# Shaping a minibinder against an ImmA/IrrE family metallo-endopeptidase

A tryptophan stands out among the aromatic residues of a mostly helical site on this target, an ImmA/IrrE family metallo-endopeptidase from Bacillaceae. The binder is a 69-residue miniprotein. All structures and effects on binding described here come from computation, not experiment.

The target, possibly one domain of a larger protein: MKYVFTPLEDFVRDLYFSMSISSPEQISMTEIAENLNIKIHYYDEESEANNIGGIYRIFLNEQLTKQQQWQDFAHELCHILFHTGYQLRMPHYFRTYQEWKASNFAYQFCVPTFMLEKIKLPKRKNEGIEVIAQTFNVEFDFAKTRLERWIRQQEAFIFHQKIAEQKEAYMCRHQ

The starting binder: SIEEFLEKLMNNPEAVQEFLKIFDEYAGNEDKLYDAAEDMFKKYFGMPPYNLDEMFELFFDRLAEEAAQ

The two are predicted to dock like this:
Amino acid sequence: MKYVFTPLEDFVRDLYFSMSISSPEQISMTEIAENLNIKIHYYDEESEANNIGGIYRIFLNEQLTKQQQWQDFAHELCHILFHTGYQLRMPHYFRTYQEWKASNFAYQFCVPTFMLEKIKLPKRKNEGIEVIAQTFNVEFDFAKTRLERWIRQQEAFIFHQKIAEQKEAYMCRHQ
Amino acid sequence: SIEEFLEKLMNNPEAVQEFLKIFDEYAGNEDKLYDAAEDMFKKYFGMPPYNLDEMFELFFDRLAEEAAQ
Repeated sequence: MKYVFTPLEDFVRDLYFSMSISSPEQISMTEIAENLNIKIHYYDEESEANNIGGIYRIFLNEQLTKQQQWQDFAHELCHILFHTGYQLRMPHYFRTYQEWKASNFAYQFCVPTFMLEKIKLPKRKNEGIEVIAQTFNVEFDFAKTRLERWIRQQEAFIFHQKIAEQKEAYMCRHQ
Repeated sequence: SIEEFLEKLMNNPEAVQEFLKIFDEYAGNEDKLYDAAEDMFKKYFGMPPYNLDEMFELFFDRLAEEAAQ
């Protein structure tokens, strides 16, 4: 019984592999940007992405910590990779969804499931969060949210697998 | 399957409306968002969703398609 990756988790894994990155210590924001033909800029405004002169660019707020800049890079990368029309003239809840989507991509890209599942985490939750934060160079609260979502997804997966197994066993007994 | 779960959700107007309210209410507090969404699925369907992230994407993709019609 093995956890089944979502399409986003598969996409993130495949993207990292296409850049010859398979472990956390190999992650480099500048190398990722180079591999993806994205130019990084630093300035004194909120982080954003755009396409100027046919070149994709990510502008990072220079006043942020390195962890915050890395998280912002992943957030803006989502807008580049999943370019859609949803950003313009949308109802409020679609705008909220688009920001959730970019945030969710950032959690998955900065702390990829295929790397996270290989790490033996301490039994105590706060110690596990610290390991994730240090390993993936993200903020504590970012790591906390990522870990809590991953635990929730694992529990839901196990729950539904048990239900499927119970239904199969019942059907075999009552043919 | 997650597709069958999406159809159950979309065919229950009260659940759809509550899902939208939860998403809007907890937009700035994603921990509470996930707890509330899971509780809603247990309330209406008696079980947690297969994967909340995928359910969010499927739900809003469906709404966007309907709005484009």

Each candidate carries one or more swaps and is compared with the parent sequence, the best design up to that point.

## 1. F23Y, D61N and L63H

Binder Phe23, in helix 2, rests against target Thr96, Tyr97 and Trp100. In binder helix 4, Asp61 grazes target Tyr97 and Leu63 meets target Phe94. What follows from F23Y, D61N and L63H together?

The modelled interface deteriorates sharply, and the parent stays. Tyr23 hydrogen-bonds to the backbone of target Thr96 and Tyr97, His63 bonds to target Tyr93, and Asn61 remains peripheral. Burying polar groups may cost more than these bonds repay, but no single swap can be blamed.

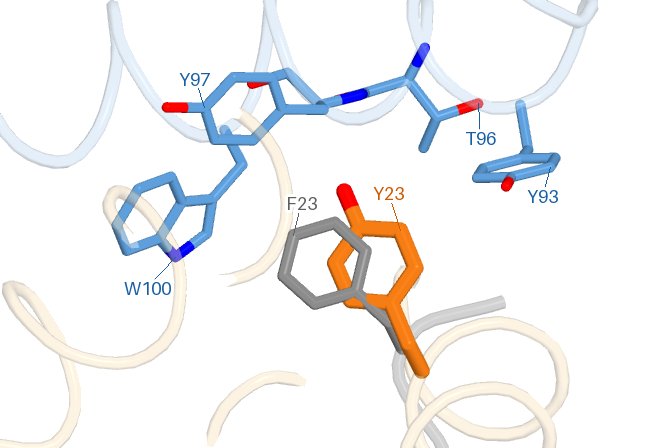
F23Y beside target Tyr93, Thr96, Tyr97 and Trp100, with the old side chain gray, the new one orange and target residues blue. Dashes in these pictures mark polar contacts in a single prediction; some don't hold up in repeat predictions, and the text doesn't count them.

## 2. E30D

Binder Glu30, in helix 3, hydrogen-bonds to target Ser103 and forms a salt bridge with target Arg149. How does the shorter acid of E30D compare?

The swap is predicted to be harmless but no help, so the parent stands. Asp30 keeps the salt bridge and trades the Ser103 bond for contact with target Thr145, apparently an even exchange.

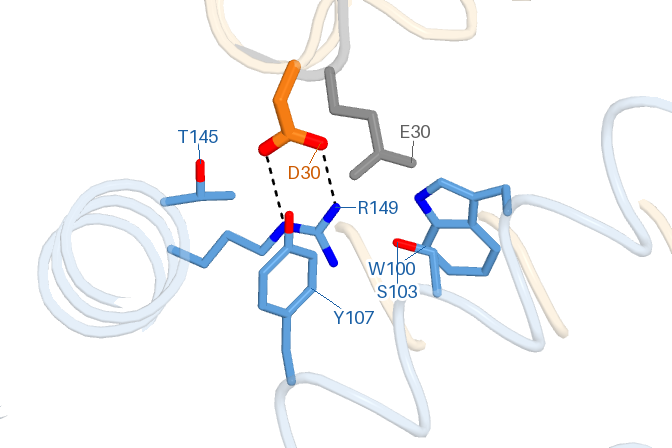
E30D with target Trp100, Ser103, Tyr107, Thr145 and Arg149.

## 3. A67M

Binder Ala67, near the end of helix 4, has no lasting contact with the target. What does A67M do?

The modelled interface improves, and this candidate becomes the parent. Met67 makes no lasting contact either. However, binder Phe23 leaves target Trp100 for Tyr93 and gains a backbone hydrogen bond with target Thr96, while binder Asp24 bonds to the Tyr93 backbone. The benefit may be indirect, through a reseating of helix 2.

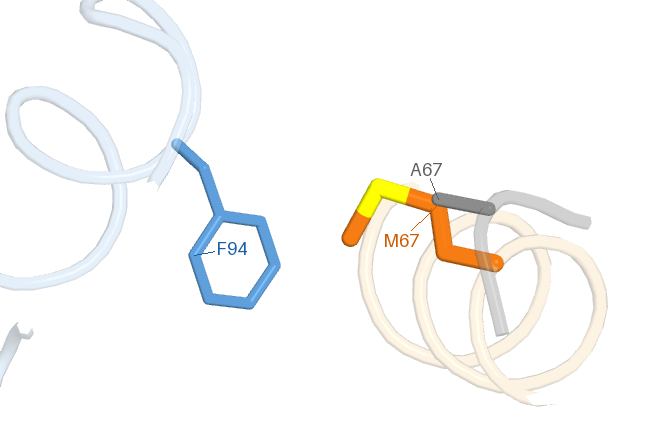
A67M with target Phe94.

## 4. E30D with Met67 present

Binder Glu30 now touches target Trp100 as well as Ser103 and Arg149. How does E30D fare in this setting?

It underperforms in silico and is dropped. Asp30 retains only the Arg149 salt bridge, and binder Phe23 and Asp24 lose their recent gains. Glutamate's reach seems to matter more in this arrangement, so a swap that is neutral in one parent need not be neutral in another.

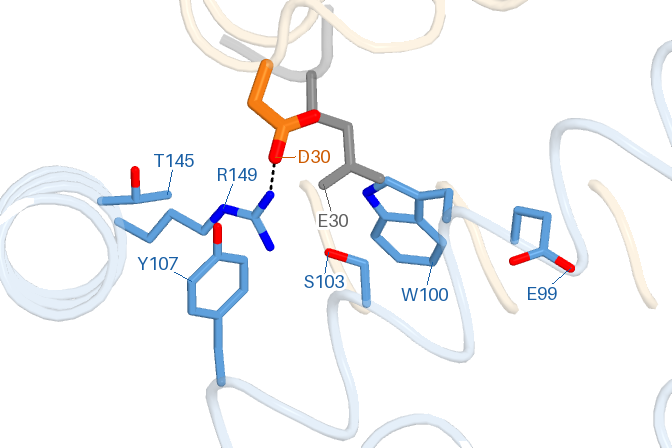
E30D with target Glu99, Trp100, Ser103, Tyr107, Thr145 and Arg149.

## 5. F23N

The ring of binder Phe23 lies among target Tyr93, Thr96 and Tyr97. What happens when F23N puts a small amide there?

A large predicted loss follows, leaving the parent in place. Asn23 only brushes those residues, and binder Asp24 and Ala27 lose contacts with target Tyr93 and Thr96, respectively. Asparagine is probably too small and polar to fill the space between the rings.

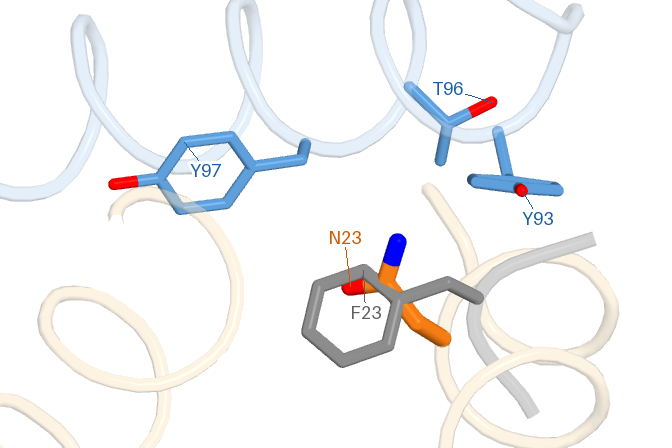
F23N with target Tyr93, Thr96 and Tyr97.

## 6. F23Y, E54D and F60L

In binder helix 4, Glu54 skims target Thr6 and Pro7, while Phe60 sits against target Tyr93, Phe94 and Tyr97. What if E54D and F60L accompany F23Y at the neighboring Tyr93, Thr96 and Tyr97 patch?

The candidate underperforms badly in silico and is discarded. The model cannot place the binder reliably, so there are no new contacts to interpret. Altering two rings that share target partners is a plausible cause, though an untested one.

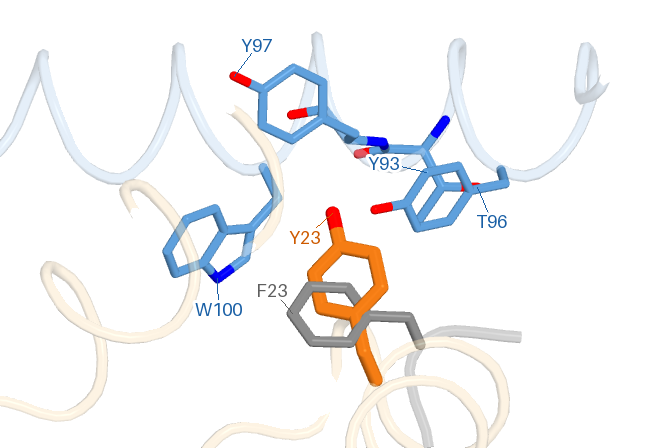
F23Y with target Tyr93, Thr96, Tyr97 and Trp100.

## 7. I2N, L20K and E54Y

Binder Ile2, in helix 1, is clear of the target. Binder Leu20, in helix 2, touches target Tyr93, and binder Glu54 just reaches target Thr6 and Pro7. What is the effect of I2N, L20K and E54Y?

The result is a predicted gain, and all three swaps enter the parent. Tyr54 settles against Thr6 and Pro7, Lys20 still touches Tyr93, and Asn2 stays clear. Binder Met67 now reaches target Phe94. An aromatic face often suits proline, making Tyr54 a plausible contributor, but the swaps are not tested separately.

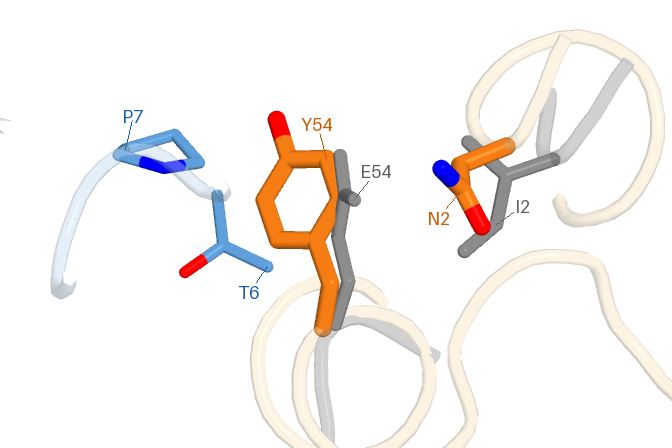
E54Y and I2N, shown with target Thr6 and Pro7.

## 8. D24Q, E38W and F56W

Binder Asp24 hydrogen-bonds to target His92 and the Tyr93 backbone. Binder Glu38, in helix 3, pairs with target Arg152, and binder Phe56, in helix 4, leans on target Trp100. How do the larger side chains of D24Q, E38W and F56W perform?

They are predicted to destabilize the complex and are not kept. Gln24 touches Tyr93 without either hydrogen bond, Trp38 meets target Ala156 and gives up the salt bridge, and Trp56 stays on Trp100. The added bulk may not repay the lost polar contacts, though individual effects are unresolved.

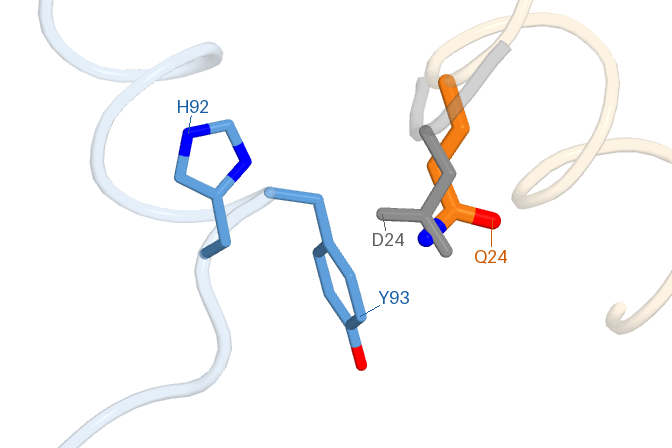
D24Q with target His92 and Tyr93.

## 9. F23L, Y50W and A64R

Binder Tyr50, in a loop, touches target His160, and binder Ala64, in helix 4, meets target Phe94. Binder Phe23 still spans target Tyr93, Thr96 and Tyr97. What comes of F23L, Y50W and A64R?

The modelled interface deteriorates greatly, so the parent is retained. Leu23 loses Tyr97, Trp50 adds target Phe157, and Arg64 only grazes Phe94 and Tyr97. Looser packing around the target's rings could be responsible, but this candidate cannot separate the swaps.

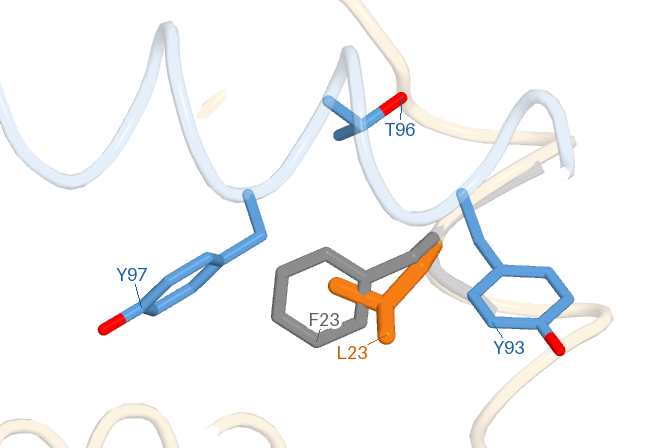
F23L with target Tyr93, Thr96 and Tyr97.

## 10. F60L

Binder Phe60 nestles against target Tyr93, Phe94 and Tyr97. How does F60L behave alone?

It is predicted to be very harmful and is set aside. Leu60 touches target Tyr97 and Trp100 but not Tyr93 or Phe94, and binder Lys20 and Phe23 also lose Tyr93. Leucine is hydrophobic, yet apparently lacks the broad face needed to span this cluster.

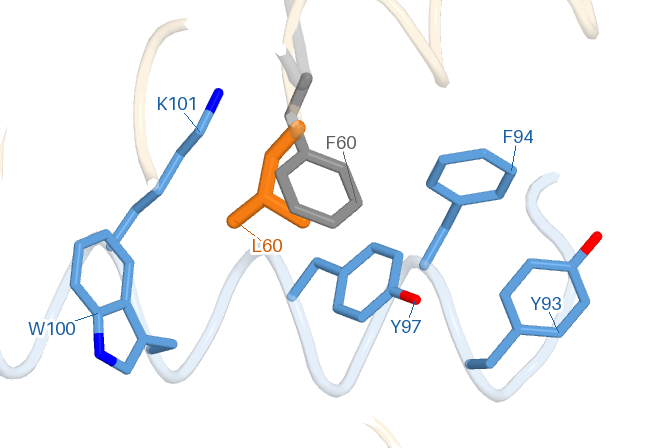
F60L with target Tyr93, Phe94, Tyr97, Trp100 and Lys101.

## 11. Y34M

Binder Tyr34, in helix 3, hydrogen-bonds to target Trp100 and Arg149 and lies against both, as well as Arg152. What changes with the flexible chain of Y34M?

The outcome is a steep predicted loss, and Tyr34 stays. Met34 touches only Arg152, and binder Asp24 loses its bond to target His92. Tyrosine probably suits this spot because it combines a hydrogen-bonding hydroxyl with a ring that can lie against arginines.

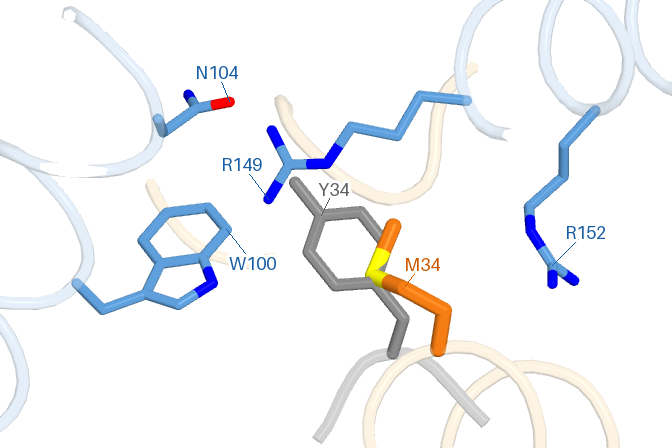
Y34M with target Trp100, Asn104, Arg149 and Arg152.

## 12. F23I

Binder Phe23 contacts target Tyr93, Thr96 and Tyr97. Where does the branched, nonpolar side chain of F23I leave the design?

This candidate falls far behind in silico, and the parent holds. Ile23 just skims Thr96, while binder Ala27 loses that residue and binder Glu30 loses target Trp100. Hydrophobicity alone seems insufficient without the ring's shape and reach.

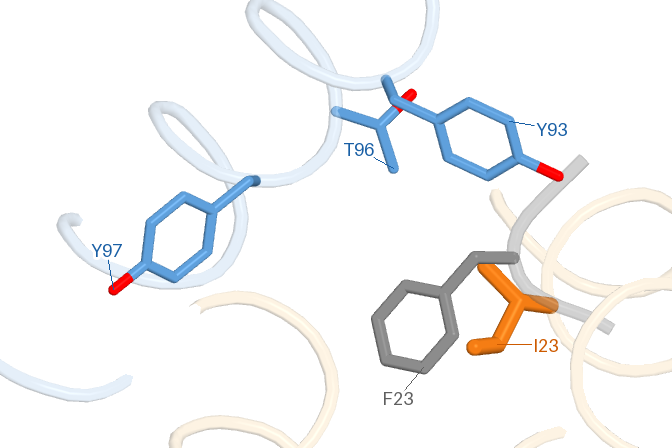
F23I with target Tyr93, Thr96 and Tyr97.

## 13. D61T

Binder Asp61 makes only glancing contact with target Tyr97. What does removing its charge through D61T do?

The modelled interface is about as good as before, and the swap is not adopted. Thr61 has no persistent target contact, suggesting that this edge position contributes little.

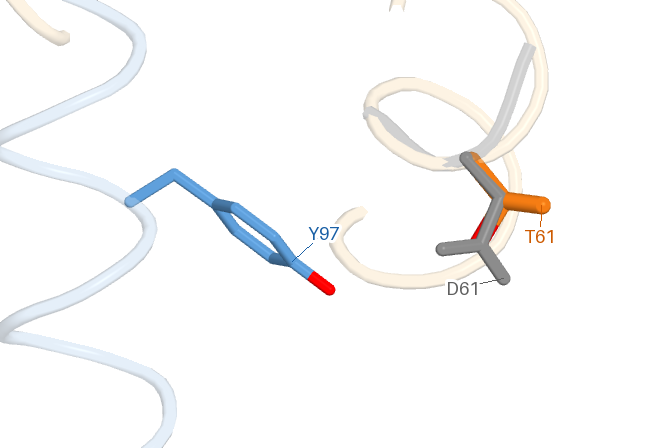
D61T with target Tyr97.

## 14. F23L

Binder Phe23 again starts against target Tyr93, Thr96 and Tyr97. What does F23L do without accompanying swaps?

It is predicted to destabilize the complex severely and is dropped. Leu23 keeps Tyr93, Thr96 and the backbone hydrogen bond but misses Tyr97, and binder Ala64 loses target Phe94. This swap alone could account for candidate 9's result. Asparagine, isoleucine and leucine all lose firm contact with Tyr97, which suggests that this contact matters.

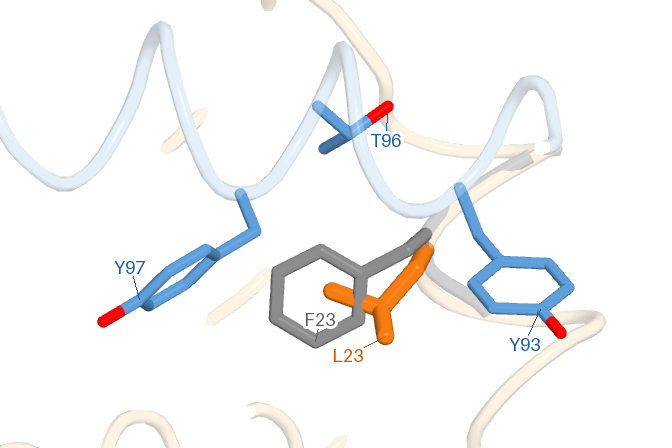
F23L with target Tyr93, Thr96 and Tyr97.

## 15. E57Q

Binder Glu57, in helix 4, lies against target Trp100. How does the similarly sized, neutral amide of E57Q compare?

There is no clear predicted gain or loss, so the parent continues. Gln57 leaves Trp100 and lightly touches target Tyr97. Neither the charge nor this particular Trp100 contact appears essential.

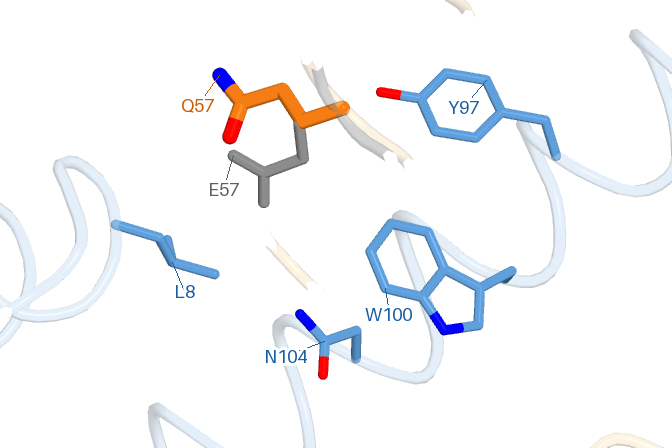
E57Q with target Leu8, Tyr97, Trp100 and Asn104.

## 16. F56R

Binder Phe56 rests against target Trp100. Arginine can also stack with aromatic rings, so what results from F56R?

The swap is predicted to be highly harmful, and Phe56 remains. Arg56 touches target Tyr97 and Trp100, but binder Phe23 loses target Tyr93 and Thr96. A charge in this hydrophobic region may disturb the neighboring packing.

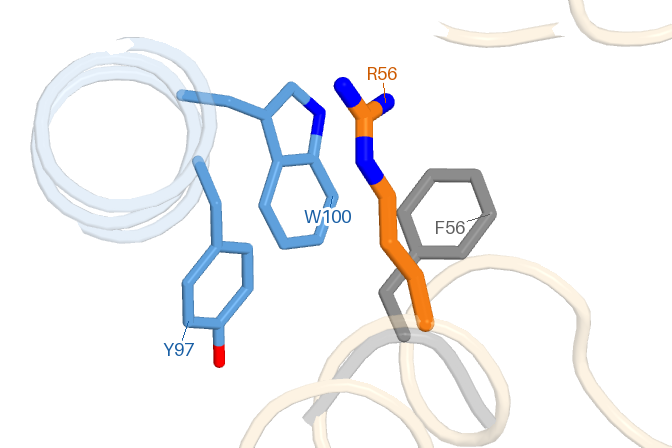
F56R with target Tyr97 and Trp100.

## What this target wants from a binder

The best design is candidate 7, carrying I2N, L20K, E54Y and A67M. It far outperforms the start in silico, and its interface is modelled with confidence.

Its sequence: SNEEFLEKLMNNPEAVQEFKKIFDEYAGNEDKLYDAAEDMFKKYFGMPPYNLDYMFELFFDRLAEEMAQ

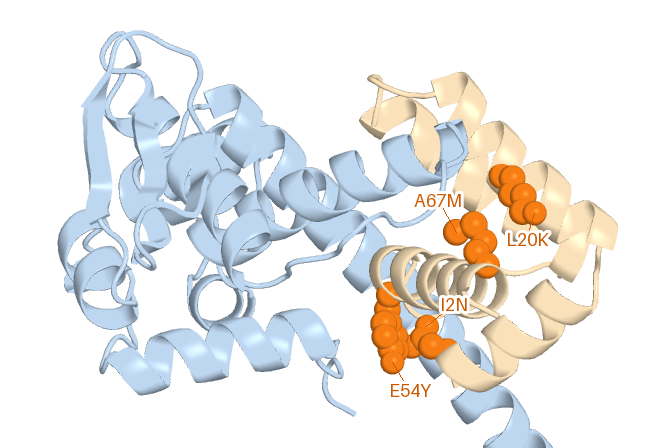
The whole final complex, with the target pale blue, the binder pale orange and side chains that differ from the start as orange spheres.

The predictions favor phenylalanine at binder positions 23, 56 and 60, covering the target's Tyr93, Phe94, Tyr97 and Trp100. They also favor tyrosine at binder position 34, where it both packs and hydrogen-bonds with target Trp100 and Arg149.

Around this core, the favored design keeps acids. Binder Glu30 reaches target Ser103 and Arg149, binder Asp35 and Glu38 pair with target Arg152, and binder Asp24 bonds to target His92 and Tyr93. Of these, only Glu30 is tested alone. The binder loop holding Met47, Pro48 and Tyr50 covers target Phe159 and His160, though its contribution is not isolated.

At the edges, the predictions favor binder Met67 and, as part of a group of swaps, Tyr54 against target Thr6 and Pro7. Binder positions 57 and 61 tolerate the neutral polar replacements tried. The swaps to avoid replace a core ring with an aliphatic, small polar or charged side chain, or shorten Glu30 once Met67 is present. Tyrosine at binder position 23 also warrants caution, since both candidates carrying it alongside other swaps show large predicted losses.